The target was a cyclic nucleotide-binding domain-containing protein from Hymenobacter, possibly a single domain of it. Its site was a largely helical surface of mixed nonpolar and polar side chains, with strand and loop residues alongside.

Target sequence: MLDALRTYFHGKLPLTETQFTTLASLLTPRRLAKGEVLGRQGELARFGVFVVRGCLRSYVTDTRHKEHILQFAPENWWIADQHSLRHHEPALFAIDALEDSEVLLFGAGFYAQLSAFGPEFQALFYELLQRSLVAMQRRLIGVLSAPAEVRYREFQQLYPTLARRLPQRHIAAYLGITPESLSRLRAGRNRG

Starting design, a 63-residue minibinder with two helices at the interface: MDFLDLFYAAFKNFMALVGGTTTAYKIEDGKLVEIESSDKEELLKNFMEILNKTMEVINDFLN

Computed backbone of the complex, before any changes:
């Protein structure tokens, strides 16, 4: 399980052995069953997640009890309610497992430790959040102005392995369309 | 302003735009102010302003 974390940082910003050992000591390995809830909307977040194997999602349930998927997290993805975890506020979203998964759990201290290794590690965190904001902006513009086919192609580019892997209902919920519409779009063959 | 607070506020406006919630934020006098709104034009304007401020904070930190 820890080899996946070592490989992740090696491809981004290599850790010294001492730095890796320090970060690893802040992580708790865990196995999740498909459908297991890791964090509930409105509760204080106790931990964030790094995905070693499987797939998680974050989602919000609205006042009409409809679920809105915010993010999928396949292997080598991070998912955390950083605001809740670090500021002790109620969580914005829930996190659950879409597949049997192996994960590394981390608390609020993990970010502080990573940042303490130097400004380049804090910069890596800010770049990940910046990418999340840009993705959020693109998704919003897509929902307001782009046809479902365009939104689906952007989903395939952001999550290249998930289209064949996830049940259509989850992909359809992410795109804001019905499963029937998604099925027709996929069956219509890639016209553009 | 705290970068995580800005990210949280952008996220809340995004959810109001796509998720049908009504709690959102605007920037007023350099501060985040909580609002209740379902006005899509107002929510989008505030989202873009908060997003731009967040990017400004990130750029200032990275430079």
């Amino acid at each position: 399980m820890l080899d996946a974390l070592r490989t992740y940082f090696h491809g981004k910003l290599p850790l010294t052995e001492t730095q890796f050992t320090t970060l690893a000591s802040l992580l708790t390995p865990r196995r999740l069953a498909k459908g297991e809830v890791l964090g509930r909307q409105g509760e204080l977040a106790r931990f964030g997640v790094f995905v070693v194997r499987g797939c998680l999602r974050s989602y919000v349930t609205d006042t009409r009890h409809k679920e809105h998927i915010l993010q999928f997290a396949p292997e080598n993805w991070w998912i955390a309610d950083q605001h809740s975890l670090r500021h002790h506020e109620p969580a914005l979203f829930a996190i659950d497992a879409l597949e049997d998964s192996e994960v590394l759990l981390f608390g609020a201290g993990f970010y502080a430790q990573l940042s303490a290794f130097g400004p380049e590690f804090q910069a890596l965190f800010y770049e990940l959040l910046q990418r999340s904001l840009v993705a959020m902006q693109r998704r919003l513009i897509g929902v307001l102005s782009a046809p479902a086919e365009v939104r689906y192609r952007e989903f395939q580019q952001l999550y290249p392995t998930l289209a064949r892997r996830l049940p259509q209902r989850h992909i359809a919920a992410y795109l804001g369309i019905t499963p029937e519409s998604l099925s027709r779009l996929r069956a219509g063959r890639n016209r553009g | 302003m705290d970068f995580l607070d800005l990210f949280y506020a952008a996220f809340k406006n995004f959810m109001a735009l796509v998720g049908g919630t009504t709690t959102a934020y605007k920037i007023e006098d350099g501060k985040l102010v909580e609002i209740e709104s379902s006005d899509k034009e107002e929510l989008l304007k505030n989202f873009m302003e908060i997003l731009n401020k967040t990017m400004e904070v990130i750029n200032d930190f990275l430079n």

All structures and changes in binding described here were predicted, not measured. Each trial mutated the best binder so far, called the reference, and was compared with it.

Trial 1 combined D2N and G19N. Binder loop residue D2 had hydrogen-bonded to target H87, while G19, in helix 1, had grazed target D62 and H68. The prediction was a far worse binder. No reliable complex emerged, and neither mutation could be singled out.

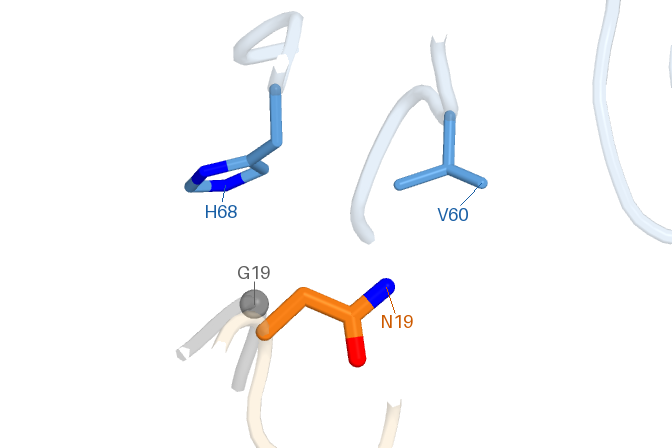
G19N is shown near target V60 and H68, with the old residue gray, the new one orange and target residues blue. The close-ups each come from a single predicted structure, whose polar contacts are dashed; the text follows the consensus of the predictions, so the two can differ.

Trial 2 made L51Y in helix 2, where leucine had rested against target L133 and Q137. Predicted binding rose sharply, and this variant became the reference. The tyrosine kept that packing and added a hydrogen bond to Q137, while binder D2 traded target H87 for a salt bridge with target R86. A ring tipped with a hydroxyl probably suited this meeting of nonpolar and amide side chains.

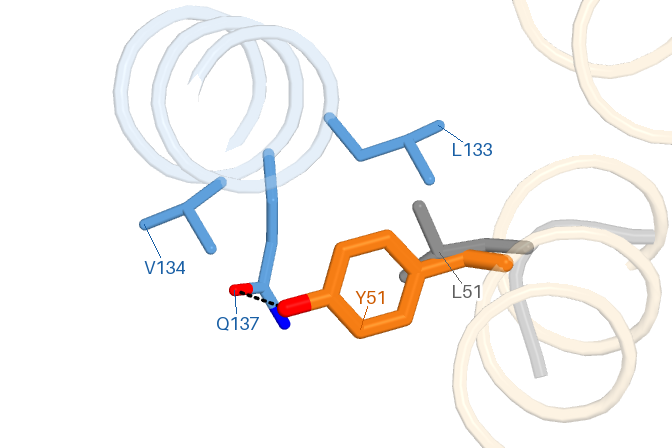
L51Y is shown with target L133, V134 and Q137.

Trial 3 made N59Y in helix 2, where asparagine had only brushed target Q130. The swap was expected to leave a weaker binder. The tyrosine found no steady partner, so it may have exposed a ring to solvent for no return.

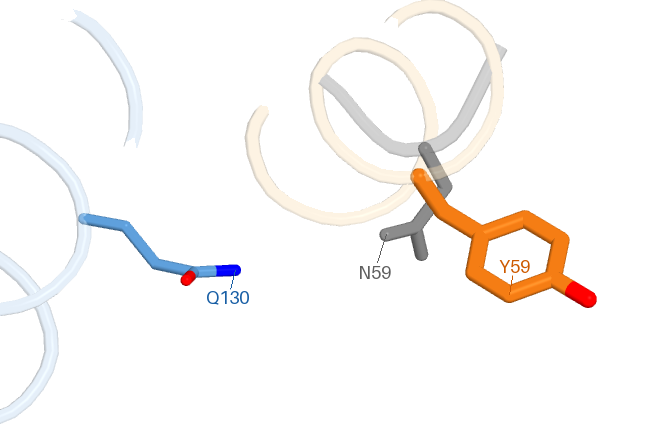
N59Y is shown beside target Q130.

Trial 4 made F7W in helix 1, where phenylalanine had nestled among target L129, S132, L133 and M136. The variant was predicted to bind about as tightly as the reference and was not retained. Tryptophan still met L129 and M136 and hydrogen-bonded to S132, perhaps offsetting the packing lost at L133.

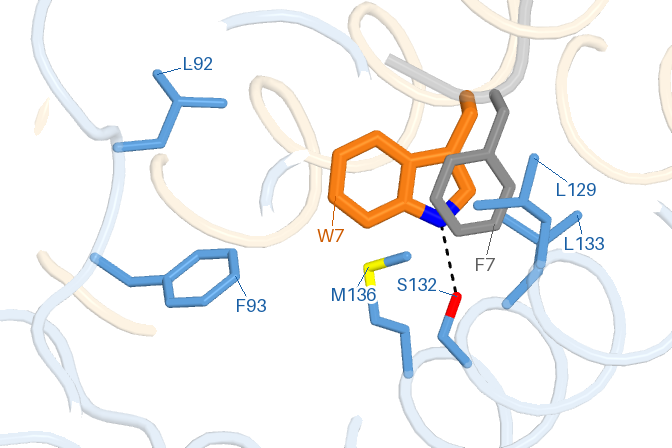
F7W is shown with target L129, S132, L133 and M136.

Trial 5 combined F7E and F14D in helix 1. F7 had occupied the patch around target L133, and F14 had covered target M136, R139 and L140. The computed result was a much worse binder, with no dependable placement on the target. Burying carboxylates against largely nonpolar surface was probably costly, although the two effects were not separated.

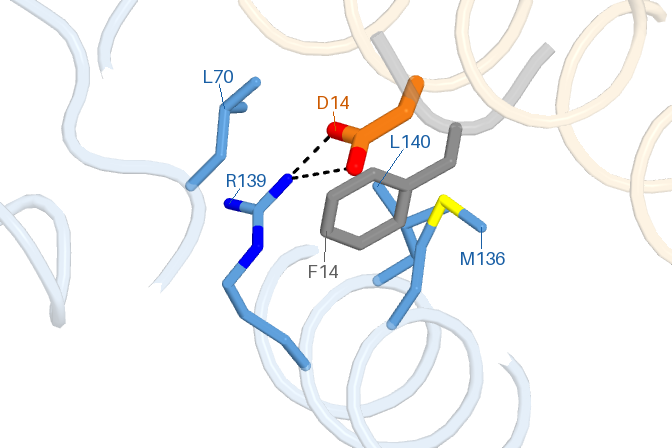
F14D is shown with target L70, M136, R139 and L140.

Trial 6 paired L44V with F61W in helix 2. L44 had touched target L140 and L144, and F61 had lain along target Q122, A123 and Y126. Predicted binding fell steeply. Valine reached only L144, whereas tryptophan kept the old contacts and added target P119. Either lost packing at position 44 or extra bulk at position 61 could have been responsible.

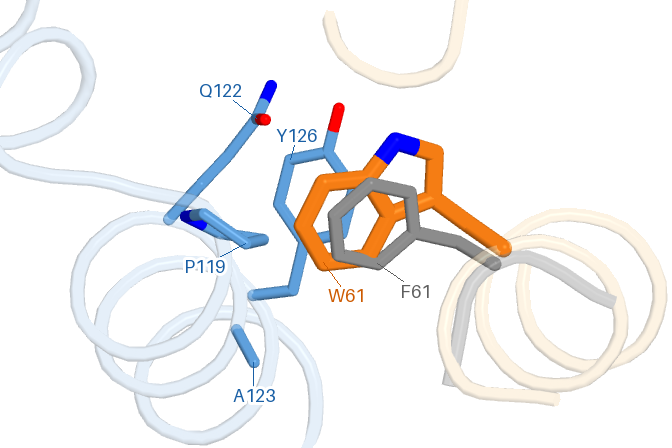
F61W is shown with target P119, Q122, A123 and Y126.

Trial 7 made Y51F, replacing the tyrosine that lay against target L133 and hydrogen-bonded to target Q137. The exchange left a far weaker binder in the prediction. Phenylalanine contacted both residues but could not form the hydrogen bond, which suggested that the hydroxyl supplied much of the advantage of tyrosine.

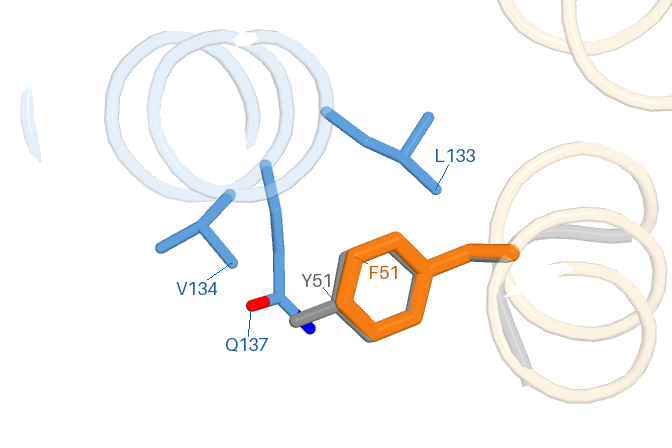
Y51F is shown with target L133, V134 and Q137.

Trial 8 made L62M at the end of helix 2, where leucine had touched target A123. This variant was modelled as binding less tightly than the reference. Methionine held no lasting contact, possibly because its flexible chain settled less readily against so small a residue.

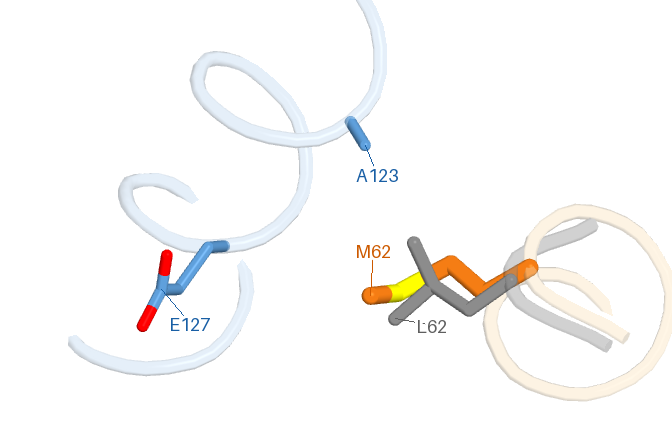
L62M is shown beside target A123 and E127.

Trial 9 made Y51T, again replacing the tyrosine that spanned target L133 and Q137. The prediction was a worse binder. Threonine kept the packing and hydrogen bond with Q137 but did not reach L133. The loss was milder than with phenylalanine, consistent with the hydrogen bond mattering most and the ring adding useful packing.

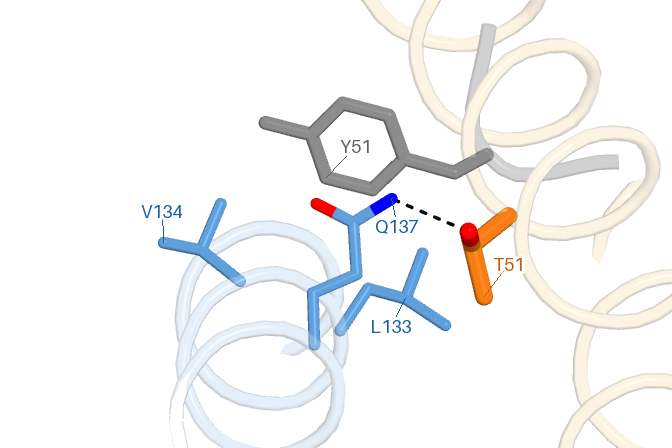
Y51T is shown with target L133, V134 and Q137.

Trial 10 made F7I, exchanging the ring that had contacted target L129, S132, L133 and M136. Computed binding dropped sharply, and the binder could not be placed with confidence. A shorter, β-branched side chain probably could not fill the space that phenylalanine or tryptophan occupied.

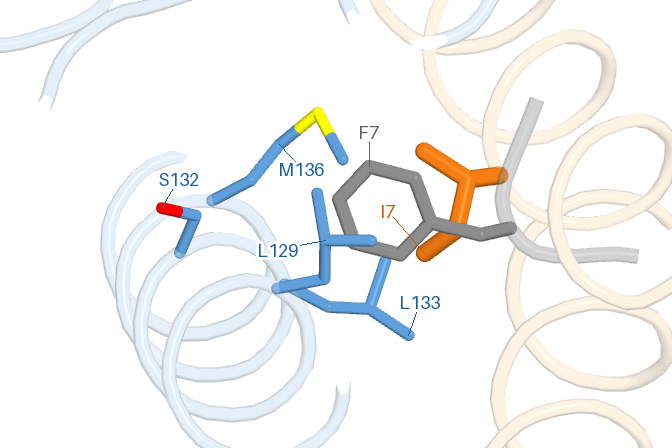
F7I is shown with target L129, S132, L133 and M136.

Trial 11 made G19R, at a glycine that skimmed target V60 and H68 in the reference. Introducing arginine was predicted to weaken the binder greatly. No trustworthy complex was available to explain this, although a charged group may have been hard to accommodate against these strand residues.

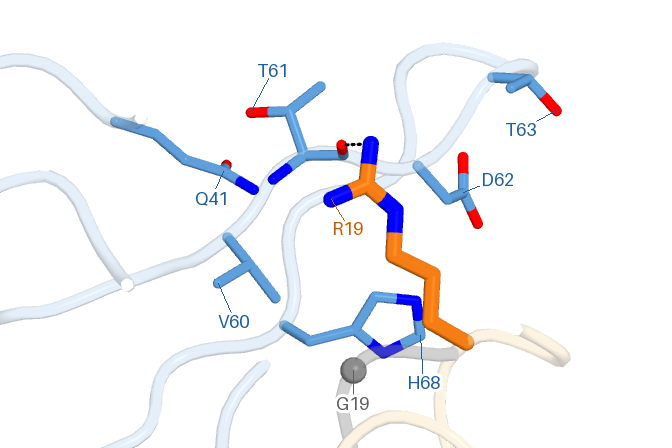
G19R is shown with target Q41, V60, D62 and H68.

Trial 12 made F7L, where phenylalanine had sat among target L129, S132, L133 and M136. The variant was expected to bind far less tightly than the reference, and its position on the target was uncertain. Since leucine fared as poorly as isoleucine, this patch seemed to need a broad aromatic face, with hydrophobicity alone being insufficient.

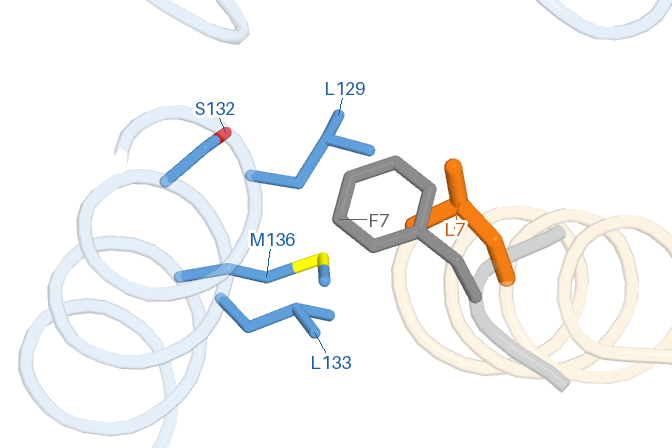
F7L is shown with target L129, S132, L133 and M136.

Trial 13 made L44R, where leucine had leaned on target L140 and L144. The modelled result was a far worse binder. Arginine merely grazed L144, suggesting that a charged side chain was a poor partner for these leucines. Like the earlier valine, it gave up L140.

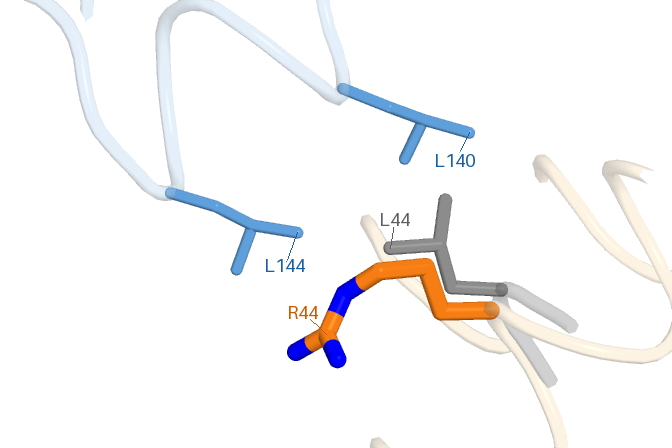
L44R is shown beside target L140 and L144.

Trial 14 combined F3P and F11Q in helix 1. F3 had contacted target Y126 and L129, and F11 had contacted target L92, F93 and M136. Predicted binding went up, and both mutations joined Y51 in the reference. Proline retained only Y126 and glutamine only M136. Elsewhere, binder L4 gained target L129 and binder M55 gained target L133, while binder L44 lost target L140. Proline is often tolerated at the start of a helix, but the contacts did not clearly explain the gain, and neither mutation could be credited alone.

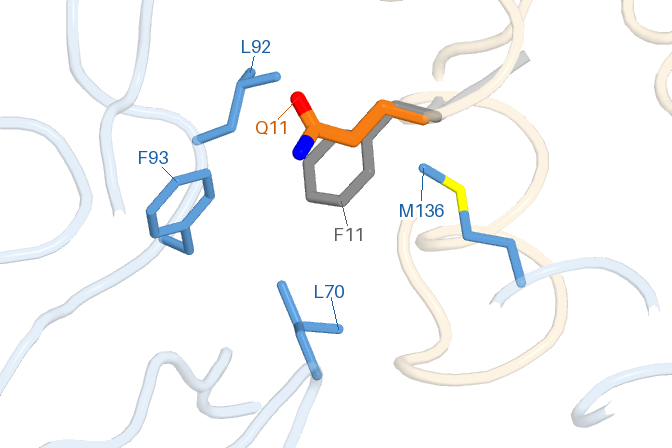
F11Q is shown with target L70, L92, F93 and M136.

Trial 15 made G19F, where glycine had made only glancing contact with target V60, D62 and H68. The swap was predicted to give a stronger binder, which became the reference. Phenylalanine lay against target H68 and L70. Its nonpolar ring probably covered strand surface that glycine left open and that arginine had suited poorly.

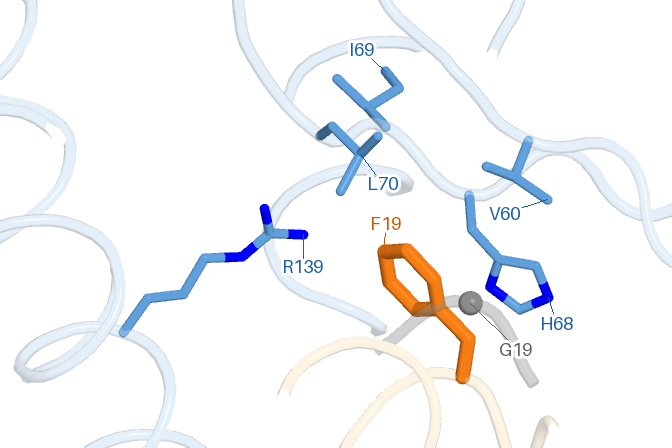
G19F is shown with target V60, H68, I69, L70 and R139.

Trial 16 made M55R in helix 2, where methionine had rested on target Q130 and L133. The variant was computed to bind about as tightly as the reference, so methionine stayed. Arginine hydrogen-bonded to Q130, which may have balanced the packing it surrendered.

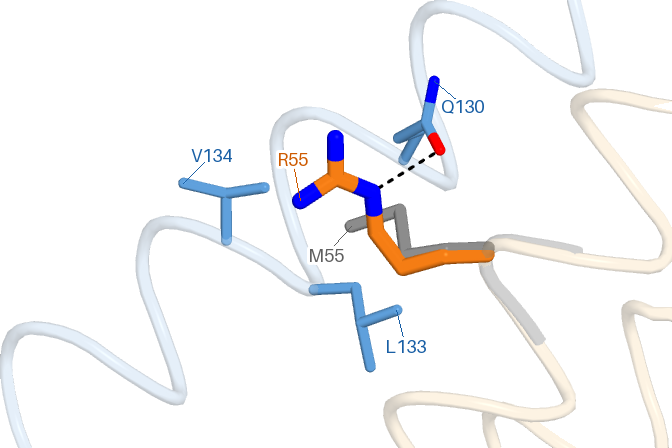
M55R is shown with target Q130, L133 and V134.

Trial 17 combined F19S and Y51T. F19 had covered target H68 and L70, and Y51 had engaged target L133 and Q137. The prediction was a far worse binder. Serine retained only H68, and threonine scarcely reached L133 or Q137, this time without the hydrogen bond. Both smaller side chains plausibly contributed, although only Y51T had been tested alone, on an earlier reference.

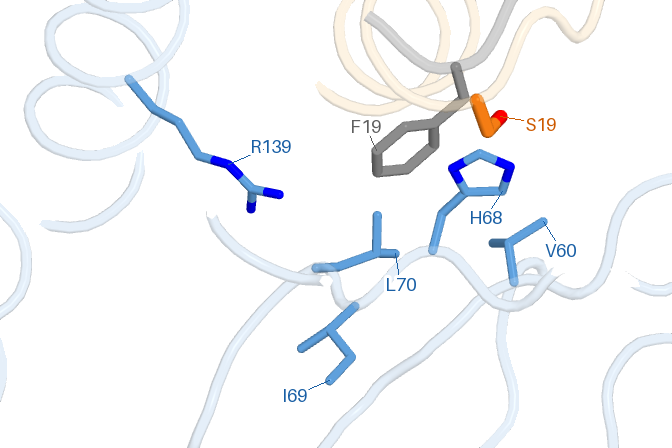
F19S is shown with target V60, H68, I69, L70 and R139.

The best design overall was that of trial 15, which carried F3P, F11Q, G19F and L51Y and was predicted to bind far better than the start.

Final sequence: MDPLDLFYAAQKNFMALVFGTTTAYKIEDGKLVEIESSDKEELLKNFMEIYNKTMEVINDFLN

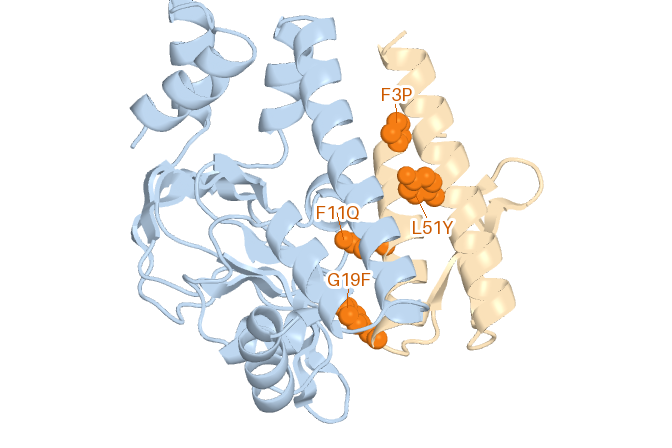
The final complex is shown with the target pale blue, the binder pale orange and the side chains that differ from the start as orange spheres.

Taken together, the predictions favored aromatic side chains at several points across the site. Binder position 7 needed phenylalanine or tryptophan against the target helix bearing L129 and M136. Position 51 did best with tyrosine, which both covered target L133 and hydrogen-bonded to target Q137, and position 19 did best with phenylalanine against target H68 and L70. Leucine was preferred at binder positions 44 and 62, facing target L144 and A123 respectively, while position 55 accepted methionine or arginine. Binder F14 and F61 also made broad contacts, but support for them, as for P3 and Q11, came only from paired mutations. The predictions argued against aliphatic replacements at position 7, loss of the hydroxyl or ring at 51, tyrosine at 59, and charged side chains facing the target's nonpolar patches.